# Nanobody mutations against DarP

The nanobody studied here covers a patch of DarP, the dual-action ribosomal maturation protein of Escherichia coli O81, formed by two helical stretches and a short loop. This surface mixes charged and polar side chains with phenylalanine and proline rings.

Target sequence: MTKQPEDWLDDVPGDDIEDEDDEIIWVSKSEIKRDAEELKRLGAEIVDLGKNALDKIPLDADLRAAIELAQRIKMEGRRRQLQLIGKMLRQRDVEPIRQALDKLKNRHNQQVVLFHKLENLRDRLIDQGDDAIAEVLNLWPDADRQQLRTLIRNAKKEKEGNKPPKSARQIFQYLRELAENEG

Starting nanobody: EVQLVESGGGLVQPGRSLTLSCAASGFTVSNSDMGWYRQAPGKQRELVALIFVAETWYADSVKGRFTISRDNAKNSIYLQMNSLRPEDTALYYCAKIPMGPDDGDADEYAYWGQGTQVTVSS

Here is the predicted structure of the unmutated complex.
Amino acid sequence: MTKQPEDWLDDVPGDDIEDEDDEIIWVSKSEIKRDAEELKRLGAEIVDLGKNALDKIPLDADLRAAIELAQRIKMEGRRRQLQLIGKMLRQRDVEPIRQALDKLKNRHNQQVVLFHKLENLRDRLIDQGDDAIAEVLNLWPDADRQQLRTLIRNAKKEKEGNKPPKSARQIFQYLRELAENEG
Amino acid sequence: EVQLVESGGGLVQPGRSLTLSCAASGFTVSNSDMGWYRQAPGKQRELVALIFVAETWYADSVKGRFTISRDNAKNSIYLQMNSLRPEDTALYYCAKIPMGPDDGDADEYAYWGQGTQVTVSS
């Protein structure tokens, strides 16, 4: 059983860094402060990645070493290291780094969206029968129509008799297998 | 390592309420089909409540009195038992519910706790 997706999820604690330097020399200084804060946050996101996800981010050797150091340091030392990483990011084109992070986040979000779509499709299969089966075959032409009809019939009988909903669970698993085999 | 730890059982009077807890480790309850079984003395274990995906199911004997719920932050499930009757006296088990034929694969994929005793007596 596949149990472990890639782990670069919501283990990021970095929301608590505050910057109280509000003395602004007009518009130009306000823009510089905002950009520095964004780069510190970008650095914190990278530091909070797991090892496998970190390998997918295009980091040169100096930046990678600084990030790995920050992953080992705790508390006040980590705060200083994150400031250094933000400074290092300012000296680089960070767009490839942003794109790699966005790709990792979008993969996770796509999995969550798929899960909810499969739940809704299962419920429509049980409620609507053949109309929803046609939708499944439109999405996955190799789906077994007769198997779906059997599972739907059994799911309705289980619901009417108030039996454990084994067939509803099997419909969801079948849809998940179809989606995973599509690639 | 997969573990399930039940708690919250005890001796209560008829008509009272009790909440059972099940803490899970080694897997994520939010992605699992979870349930509560019970086994009364001299009887077979029976499924009384199931939580799966976004839905719940209850056996007729407890429907309207028992409520299964999930707390993803604590990786736990609960069974709120209201209006308890002497017939609810049993050893209650938390379980991860397998997919498959009725009984053949249950033991292969099932994970069970030690159980928590509920006794409803005057």

Every structure and outcome below comes from computation, and nothing has been measured. Residues are numbered sequentially along each chain, without an antibody numbering scheme.

Each candidate is built on the incumbent, the best design so far, and compared with it. The first incumbent is the starting nanobody, which has no reliable predicted placement on DarP.

## F52S and M99D

What happens with serine replacing the binder's Phe52 in CDR2, and aspartate its Met99 in CDR3?

Result: The candidate ranks worse. Two hydrophobic side chains become polar, but neither design docks reliably, so contacts cannot explain the difference.

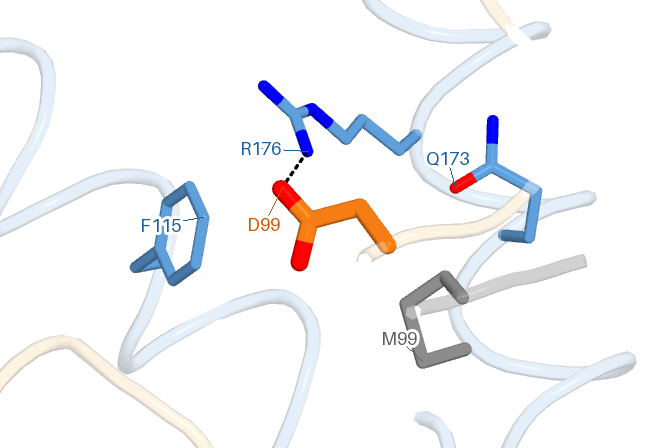
M99D with target Phe115, Gln173 and Arg176 in blue, the old side chain (gray) overlaid on the pose of the new (orange). Throughout, dashed lines are the polar contacts of just the one model drawn; the text goes by what most predictions agree on, which may be fewer bonds.

## F52W and W57Y

How does exchanging two CDR2 aromatics for different rings fare?

Result: It comes out behind in the prediction. One ring system grows and the other shrinks, with still no dependable interface to interpret.

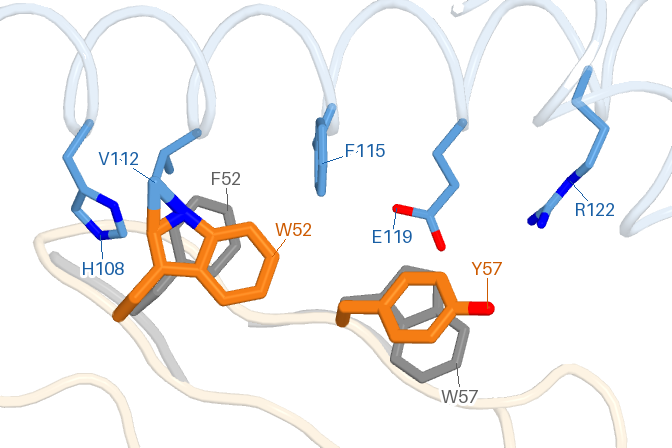
F52W and W57Y with target Phe115, Glu119 and Arg122, the old binder overlaid on the new pose.

## V53Y and W57I

What if CDR2 gains a ring at 53 and gives one up at 57?

Result: This ranks worse, and the start remains the incumbent. The placement stays uncertain, leaving the cause open.

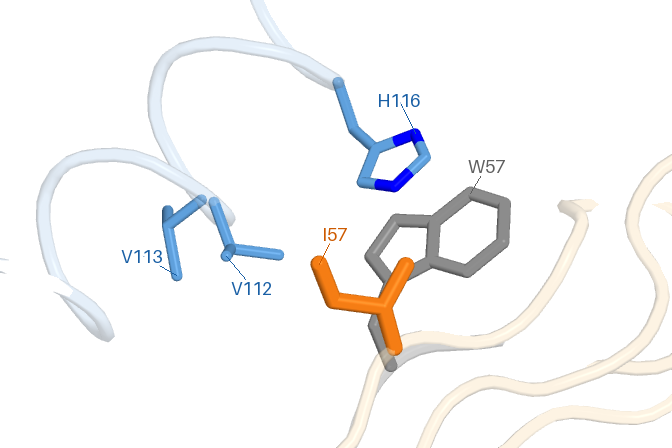
W57I with target Val112, Val113 and His116, the old binder overlaid on the new pose.

## E55S and I97V

What do shorter side chains at 55 in CDR2 and 97 in CDR3 do?

Result: The candidate comes out far ahead and becomes the incumbent, carrying both mutations forward. A well-defined pose appears, with binder Ser55 hydrogen-bonding to target Glu119 and Arg122, and binder Val97 making a backbone hydrogen bond to target Arg169. The old glutamate may have been repelled by Glu119, whereas a hydroxyl can partner both an acid and a base. Neither mutation is tested alone, so they share the credit.

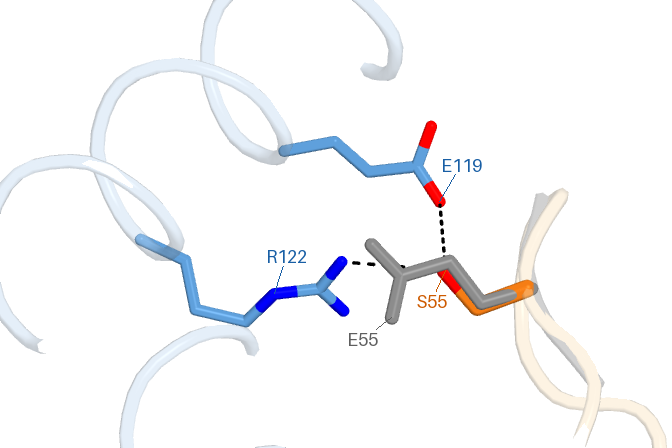
E55S with target Glu119 and Arg122, the old binder overlaid on the new pose.

## V53I and P98S

What follows from adding one carbon at 53 and replacing a CDR3 proline?

Result: The design ranks far worse, with no reliable pose. In the incumbent, Val53 rests against target Phe115, Glu119 and Phe172, and the Pro98 backbone hydrogen-bonds to target Arg169. Isoleucine may crowd its neighbours, or serine may loosen CDR3.

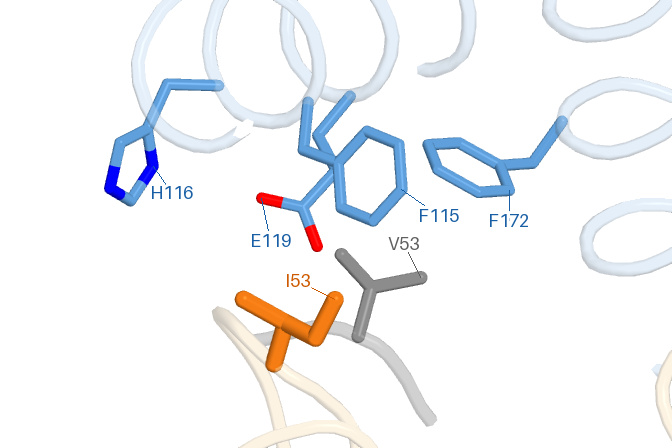
V53I with target Phe115, Glu119 and Phe172.

## D33K and S55M

How does a charge reversal in CDR1 combine with methionine at 55?

Result: The pair falls far behind, and the placement becomes uncertain. Binder Asp33 forms a salt bridge with target Arg169, which lysine would probably repel. Methionine also lacks the hydroxyl that serine offers target Glu119 and Arg122.

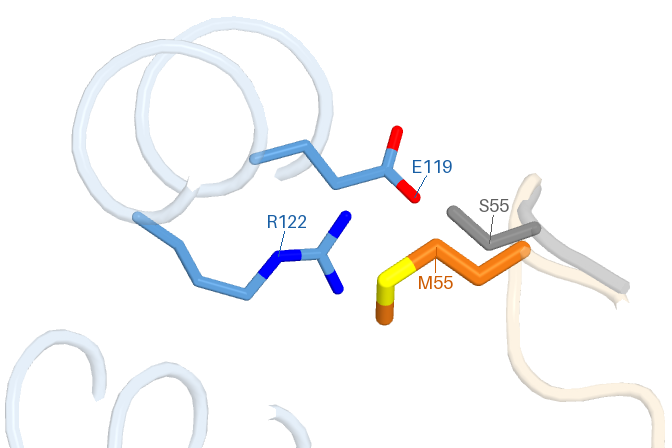
S55M overlaid on the earlier pose, with target Glu119 and Arg122.

## S55A and Y58D

What if CDR2 takes alanine at 55 and aspartate at 58?

Result: It ranks far worse and no longer docks convincingly. Alanine cannot make side-chain hydrogen bonds to target Glu119 or Arg122. Binder Tyr58 bonds to target Asn162 through its backbone, so any effect of aspartate on that bond would be indirect.

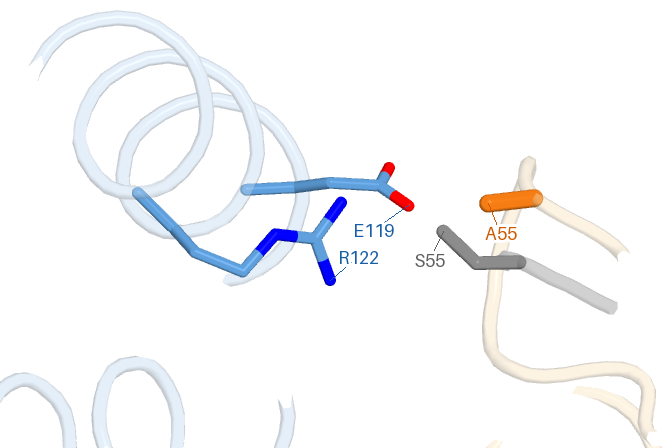
S55A with target Glu119 and Arg122.

## W57S and P98W

What comes of removing tryptophan from CDR2 and adding one to CDR3?

Result: The candidate lands far behind, without a settled pose. Binder Trp57 lies along the target loop from Asn162 to Pro165, hydrogen-bonding to Asn162 and the Lys163 backbone. Serine cannot cover that area, and a bulky ring at 98 may also distort CDR3.

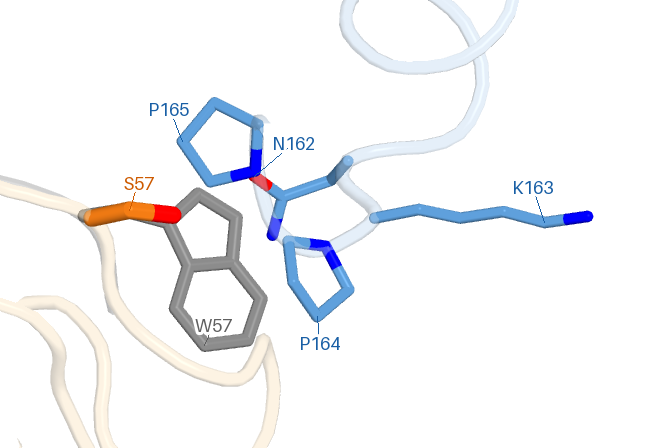
W57S overlaid on the earlier pose, with target Asn162 through Pro165.

## D33Q, V53N and P101Q

How does an amide side chain in each CDR fare?

Result: The ranking is far worse, and no clear pose remains. Glutamine at 33 removes the charge paired with target Arg169, while asparagine at 53 would put a polar group against target Phe115 and Phe172. Binder Pro101 only grazes target Lys166, though it may shape CDR3.

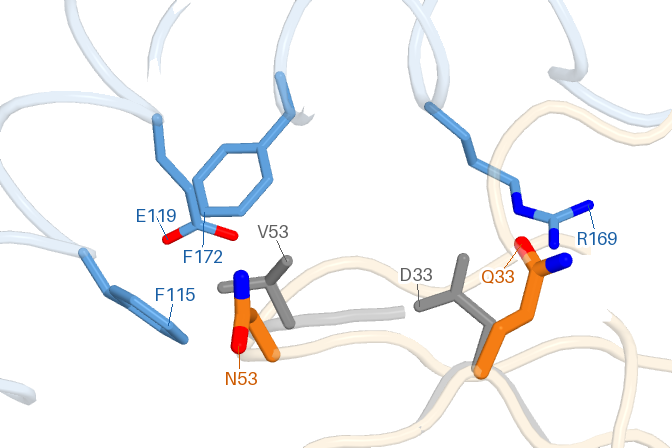
D33Q and V53N overlaid on the earlier pose, with target Phe115, Arg169 and Phe172.

## W57I, V97Y and G100Y

What if isoleucine at 57 accompanies two new CDR3 tyrosines?

Result: This comes out far behind, with its placement unresolved. Isoleucine lacks the flat ring and hydrogen-bond donor that tryptophan presents to the target loop. The tyrosines may also be too large near target Arg169 and Lys166.

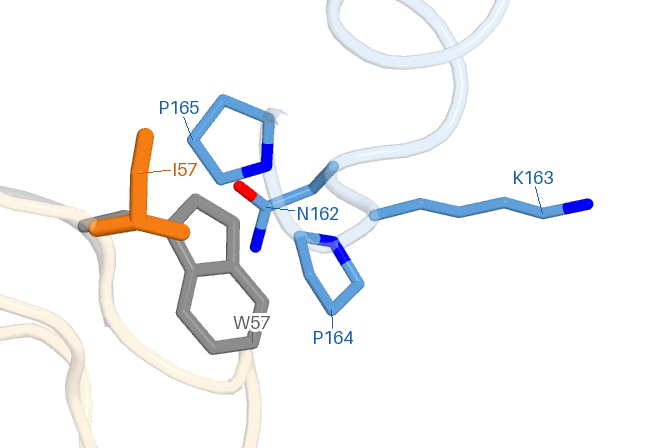
W57I overlaid on the earlier pose, with target Asn162 through Pro165.

## L50Q and W57Y

How do glutamine at 50 and a smaller aromatic at 57 compare?

Result: They rank far worse and yield no trustworthy pose. The incumbent's Leu50 and Trp57 both touch target Pro165, so the mutations plausibly erode one shared nonpolar contact.

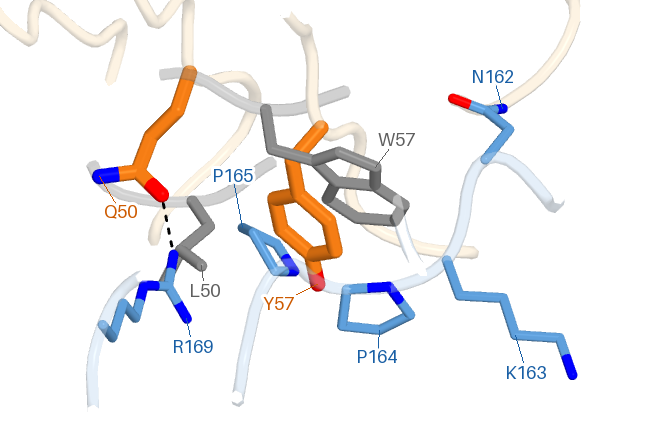
L50Q and W57Y with target Asn162 through Pro165 and Arg169.

## A54R and S55R

What do two adjacent arginines do in CDR2?

Result: The candidate ranks worse, though it keeps a defined pose. Binder Arg54 retains the backbone hydrogen bond to target Glu119, adds a salt bridge to it and leans on target His116. Binder Arg55 pairs with target Asp123, but gives up serine's hydrogen bonds and sits near the positive target Arg122. Binder Asp60 also stops packing against target Asn162. These costs seem to outweigh two new salt bridges.

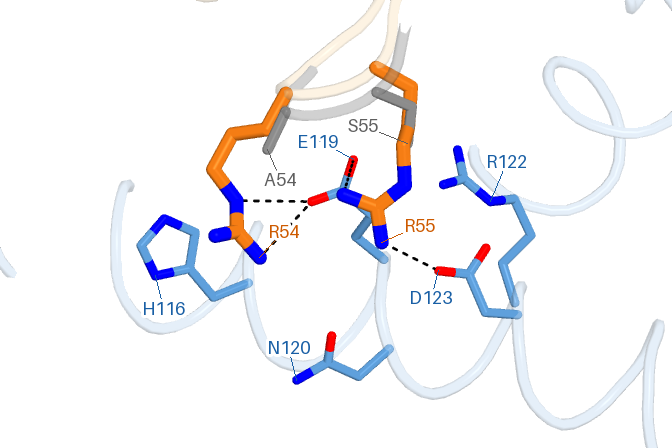
A54R and S55R with target His116, Glu119, Arg122 and Asp123.

## S55Q and W57I

What about a longer polar residue at 55 with isoleucine at 57?

Result: The prediction puts it far behind, with no dependable docking. Glutamine may not reproduce serine's geometry at target Glu119 and Arg122, but losing tryptophan's loop contacts could equally be responsible.

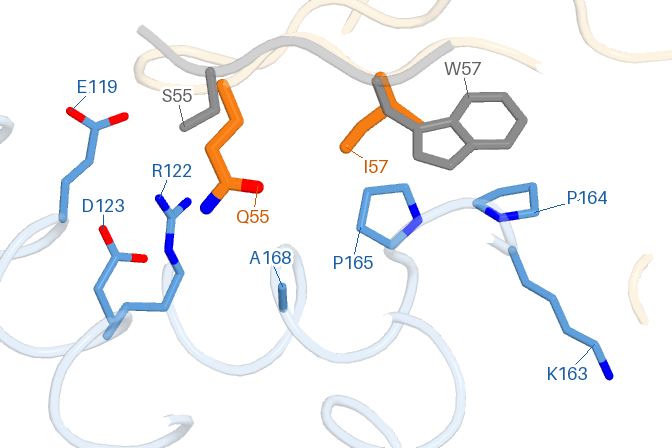
S55Q and W57I overlaid on the earlier pose, with target Glu119, Arg122, Pro164 and Pro165.

## D33E, Y58G and V97S

What happens with a longer acid at 33, glycine at 58 and serine at 97?

Result: The trio ranks far worse and cannot be placed reliably. Glutamate keeps the charge but may misalign the salt bridge to target Arg169. Glycine and serine may loosen the backbone segments that hydrogen-bond to target Asn162 and Arg169.

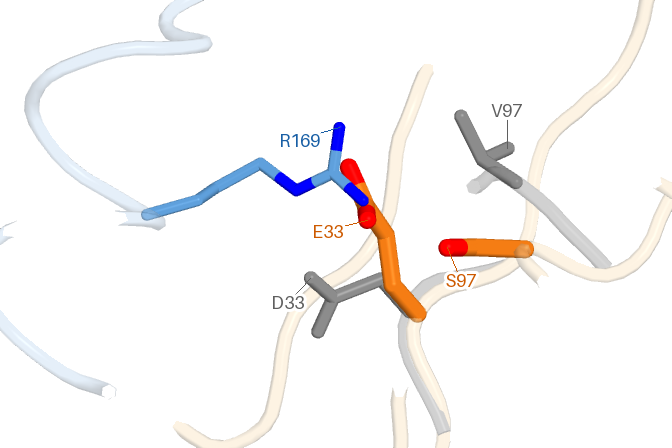
D33E and V97S overlaid on the earlier pose, with target Arg169.

## A54S, A59S and M99Q

How do two CDR2 hydroxyls and a CDR3 glutamine fare?

Result: They come out ahead, and all three pass into the new incumbent. Binder Ser54 keeps the backbone hydrogen bond to target Glu119 and adds one from its side chain, a plausible but unisolated source of the gain. Binder Ser59, like alanine, hardly reaches target Asn162. Binder Gln99 trades methionine's packing against target Arg169 for glancing contact with Arg169, Gln173 and Arg176.

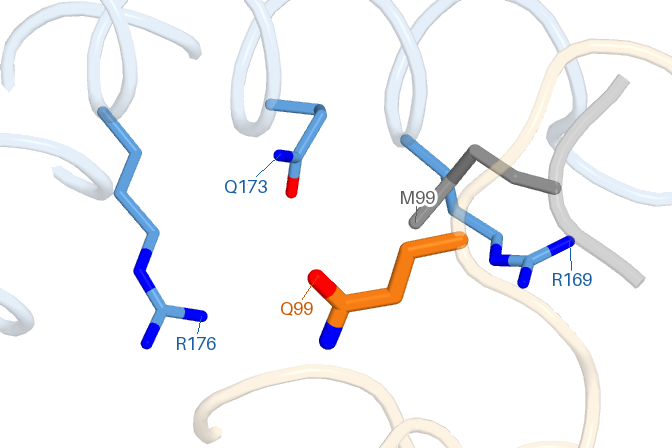
M99Q with target Arg169, Gln173 and Arg176.

## T28L and Q99V

What if positions 28 in CDR1 and 99 in CDR3 turn hydrophobic?

Result: This candidate ranks better and takes over as incumbent. Binder Val99 settles against target Arg169, Gln170 and Gln173, and the binder's Gly100 gains a backbone hydrogen bond to Gln170, although its Asp60 loses packing against target Asn162. Compact valine may let CDR3 lie closer to the helix. Neither residue at 28 makes steady contact, so its role is unexplained.

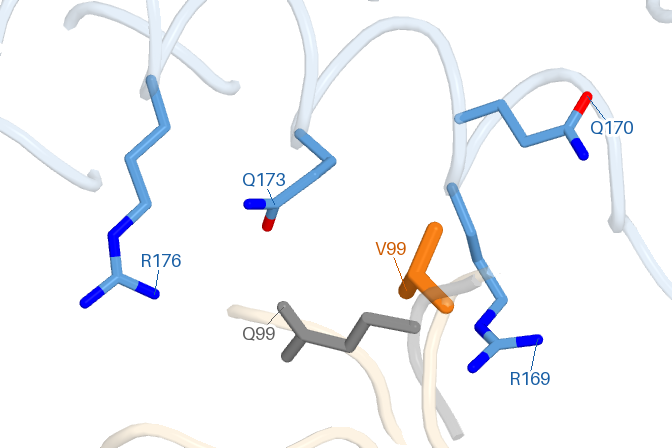
Q99V with target Arg169, Gln170, Gln173 and Arg176.

## F52W and V53G

What does a larger ring at 52 do beside glycine at 53?

Result: It comes out behind, while still docking. Binder Trp52 keeps phenylalanine's packing against target Pro165 and Arg169 but not Arg122. Lacking valine's side chain, Gly53 only brushes target Phe115 and Glu119 and loses Phe172. Binder Ser55 also loses its hydrogen bonds to Glu119, suggesting a less snug CDR2.

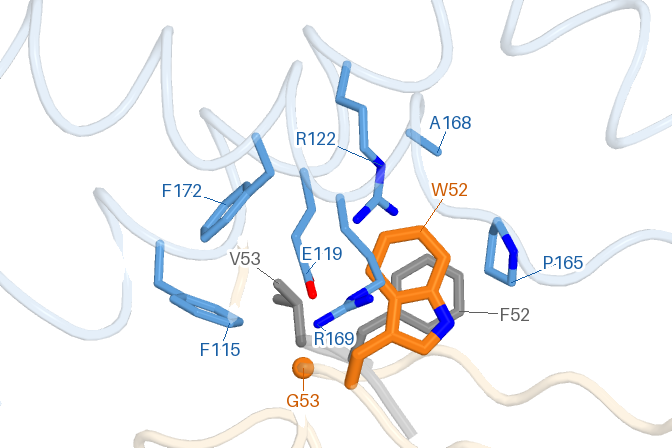
F52W and V53G with target Phe115, Glu119, Arg122, Pro165, Arg169 and Phe172.

## V53W and W57Y

How does tryptophan at 53 combine with tyrosine at 57?

Result: The design ranks far worse and has no clear pose, so the incumbent stands. Tryptophan may overfill valine's place by target Phe115 and Phe172, and tyrosine may fail to match the indole's contacts with the target loop.

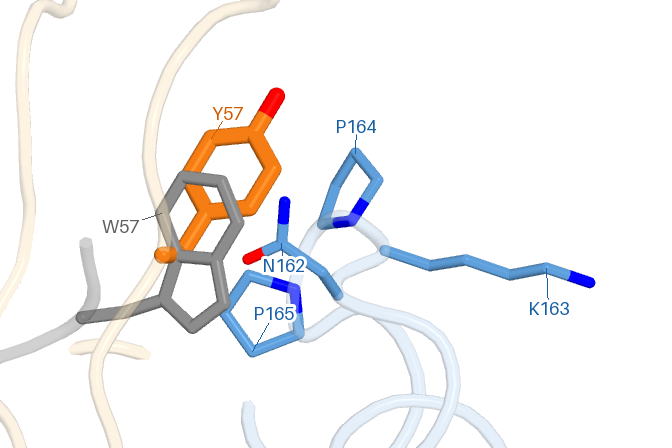
W57Y with target Asn162 through Pro165.

## T28L, A54S, E55S, A59S, I97V and M99V together

The best design overall is the incumbent formed by T28L and Q99V. It carries these six mutations relative to the start, ranks far better than the start and has a confidently predicted interface.

Final nanobody: EVQLVESGGGLVQPGRSLTLSCAASGFLVSNSDMGWYRQAPGKQRELVALIFVSSTWYSDSVKGRFTISRDNAKNSIYLQMNSLRPEDTALYYCAKVPVGPDDGDADEYAYWGQGTQVTVSS

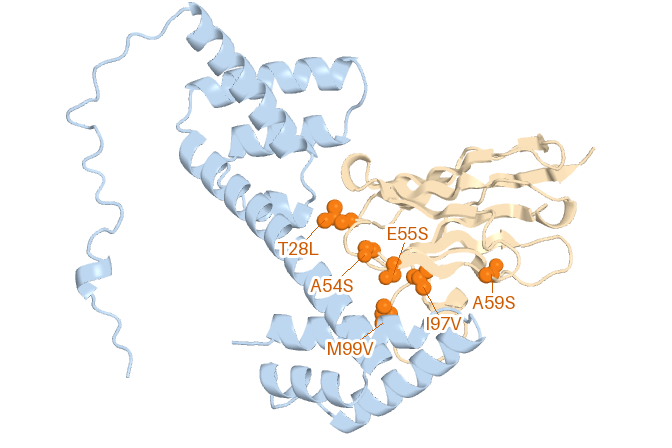
The whole final complex, with DarP pale blue, the nanobody pale orange and side chains that differ from the start as orange spheres.

## What DarP wants from a binder

At target Glu119 and Arg122, the predictions favor small hydroxyl side chains: binder Ser54 bonds to the glutamate and Ser55 to both. Nearby, they favor a compact hydrophobe, binder Val53, against target Phe115 and Phe172, and an aromatic, binder Phe52, spanning target Arg122, Pro165 and Arg169.

Along the target loop from Asn162 to Pro165, they favor the broad, hydrogen-bonding ring of binder Trp57. The binder's Leu47 and Leu50 cover the loop's prolines, while its Asp60 and Tyr58 backbone bond to Asn162.

Target Arg169 is met by a short acid, binder Asp33, and by the backbones of binder Val97 and Pro98. A small branched residue is favored at binder position 99, beside the backbone bond from binder Gly100 to target Gln170, and binder Asp102 pairs with target Lys166.

The predictions disfavor candidates that replace binder Asp33, Phe52, Val53, Trp57, Tyr58 or Pro98, or that put a charged, longer or nonpolar residue at 55. Because the mutations always come in groups, each single-position preference remains an inference.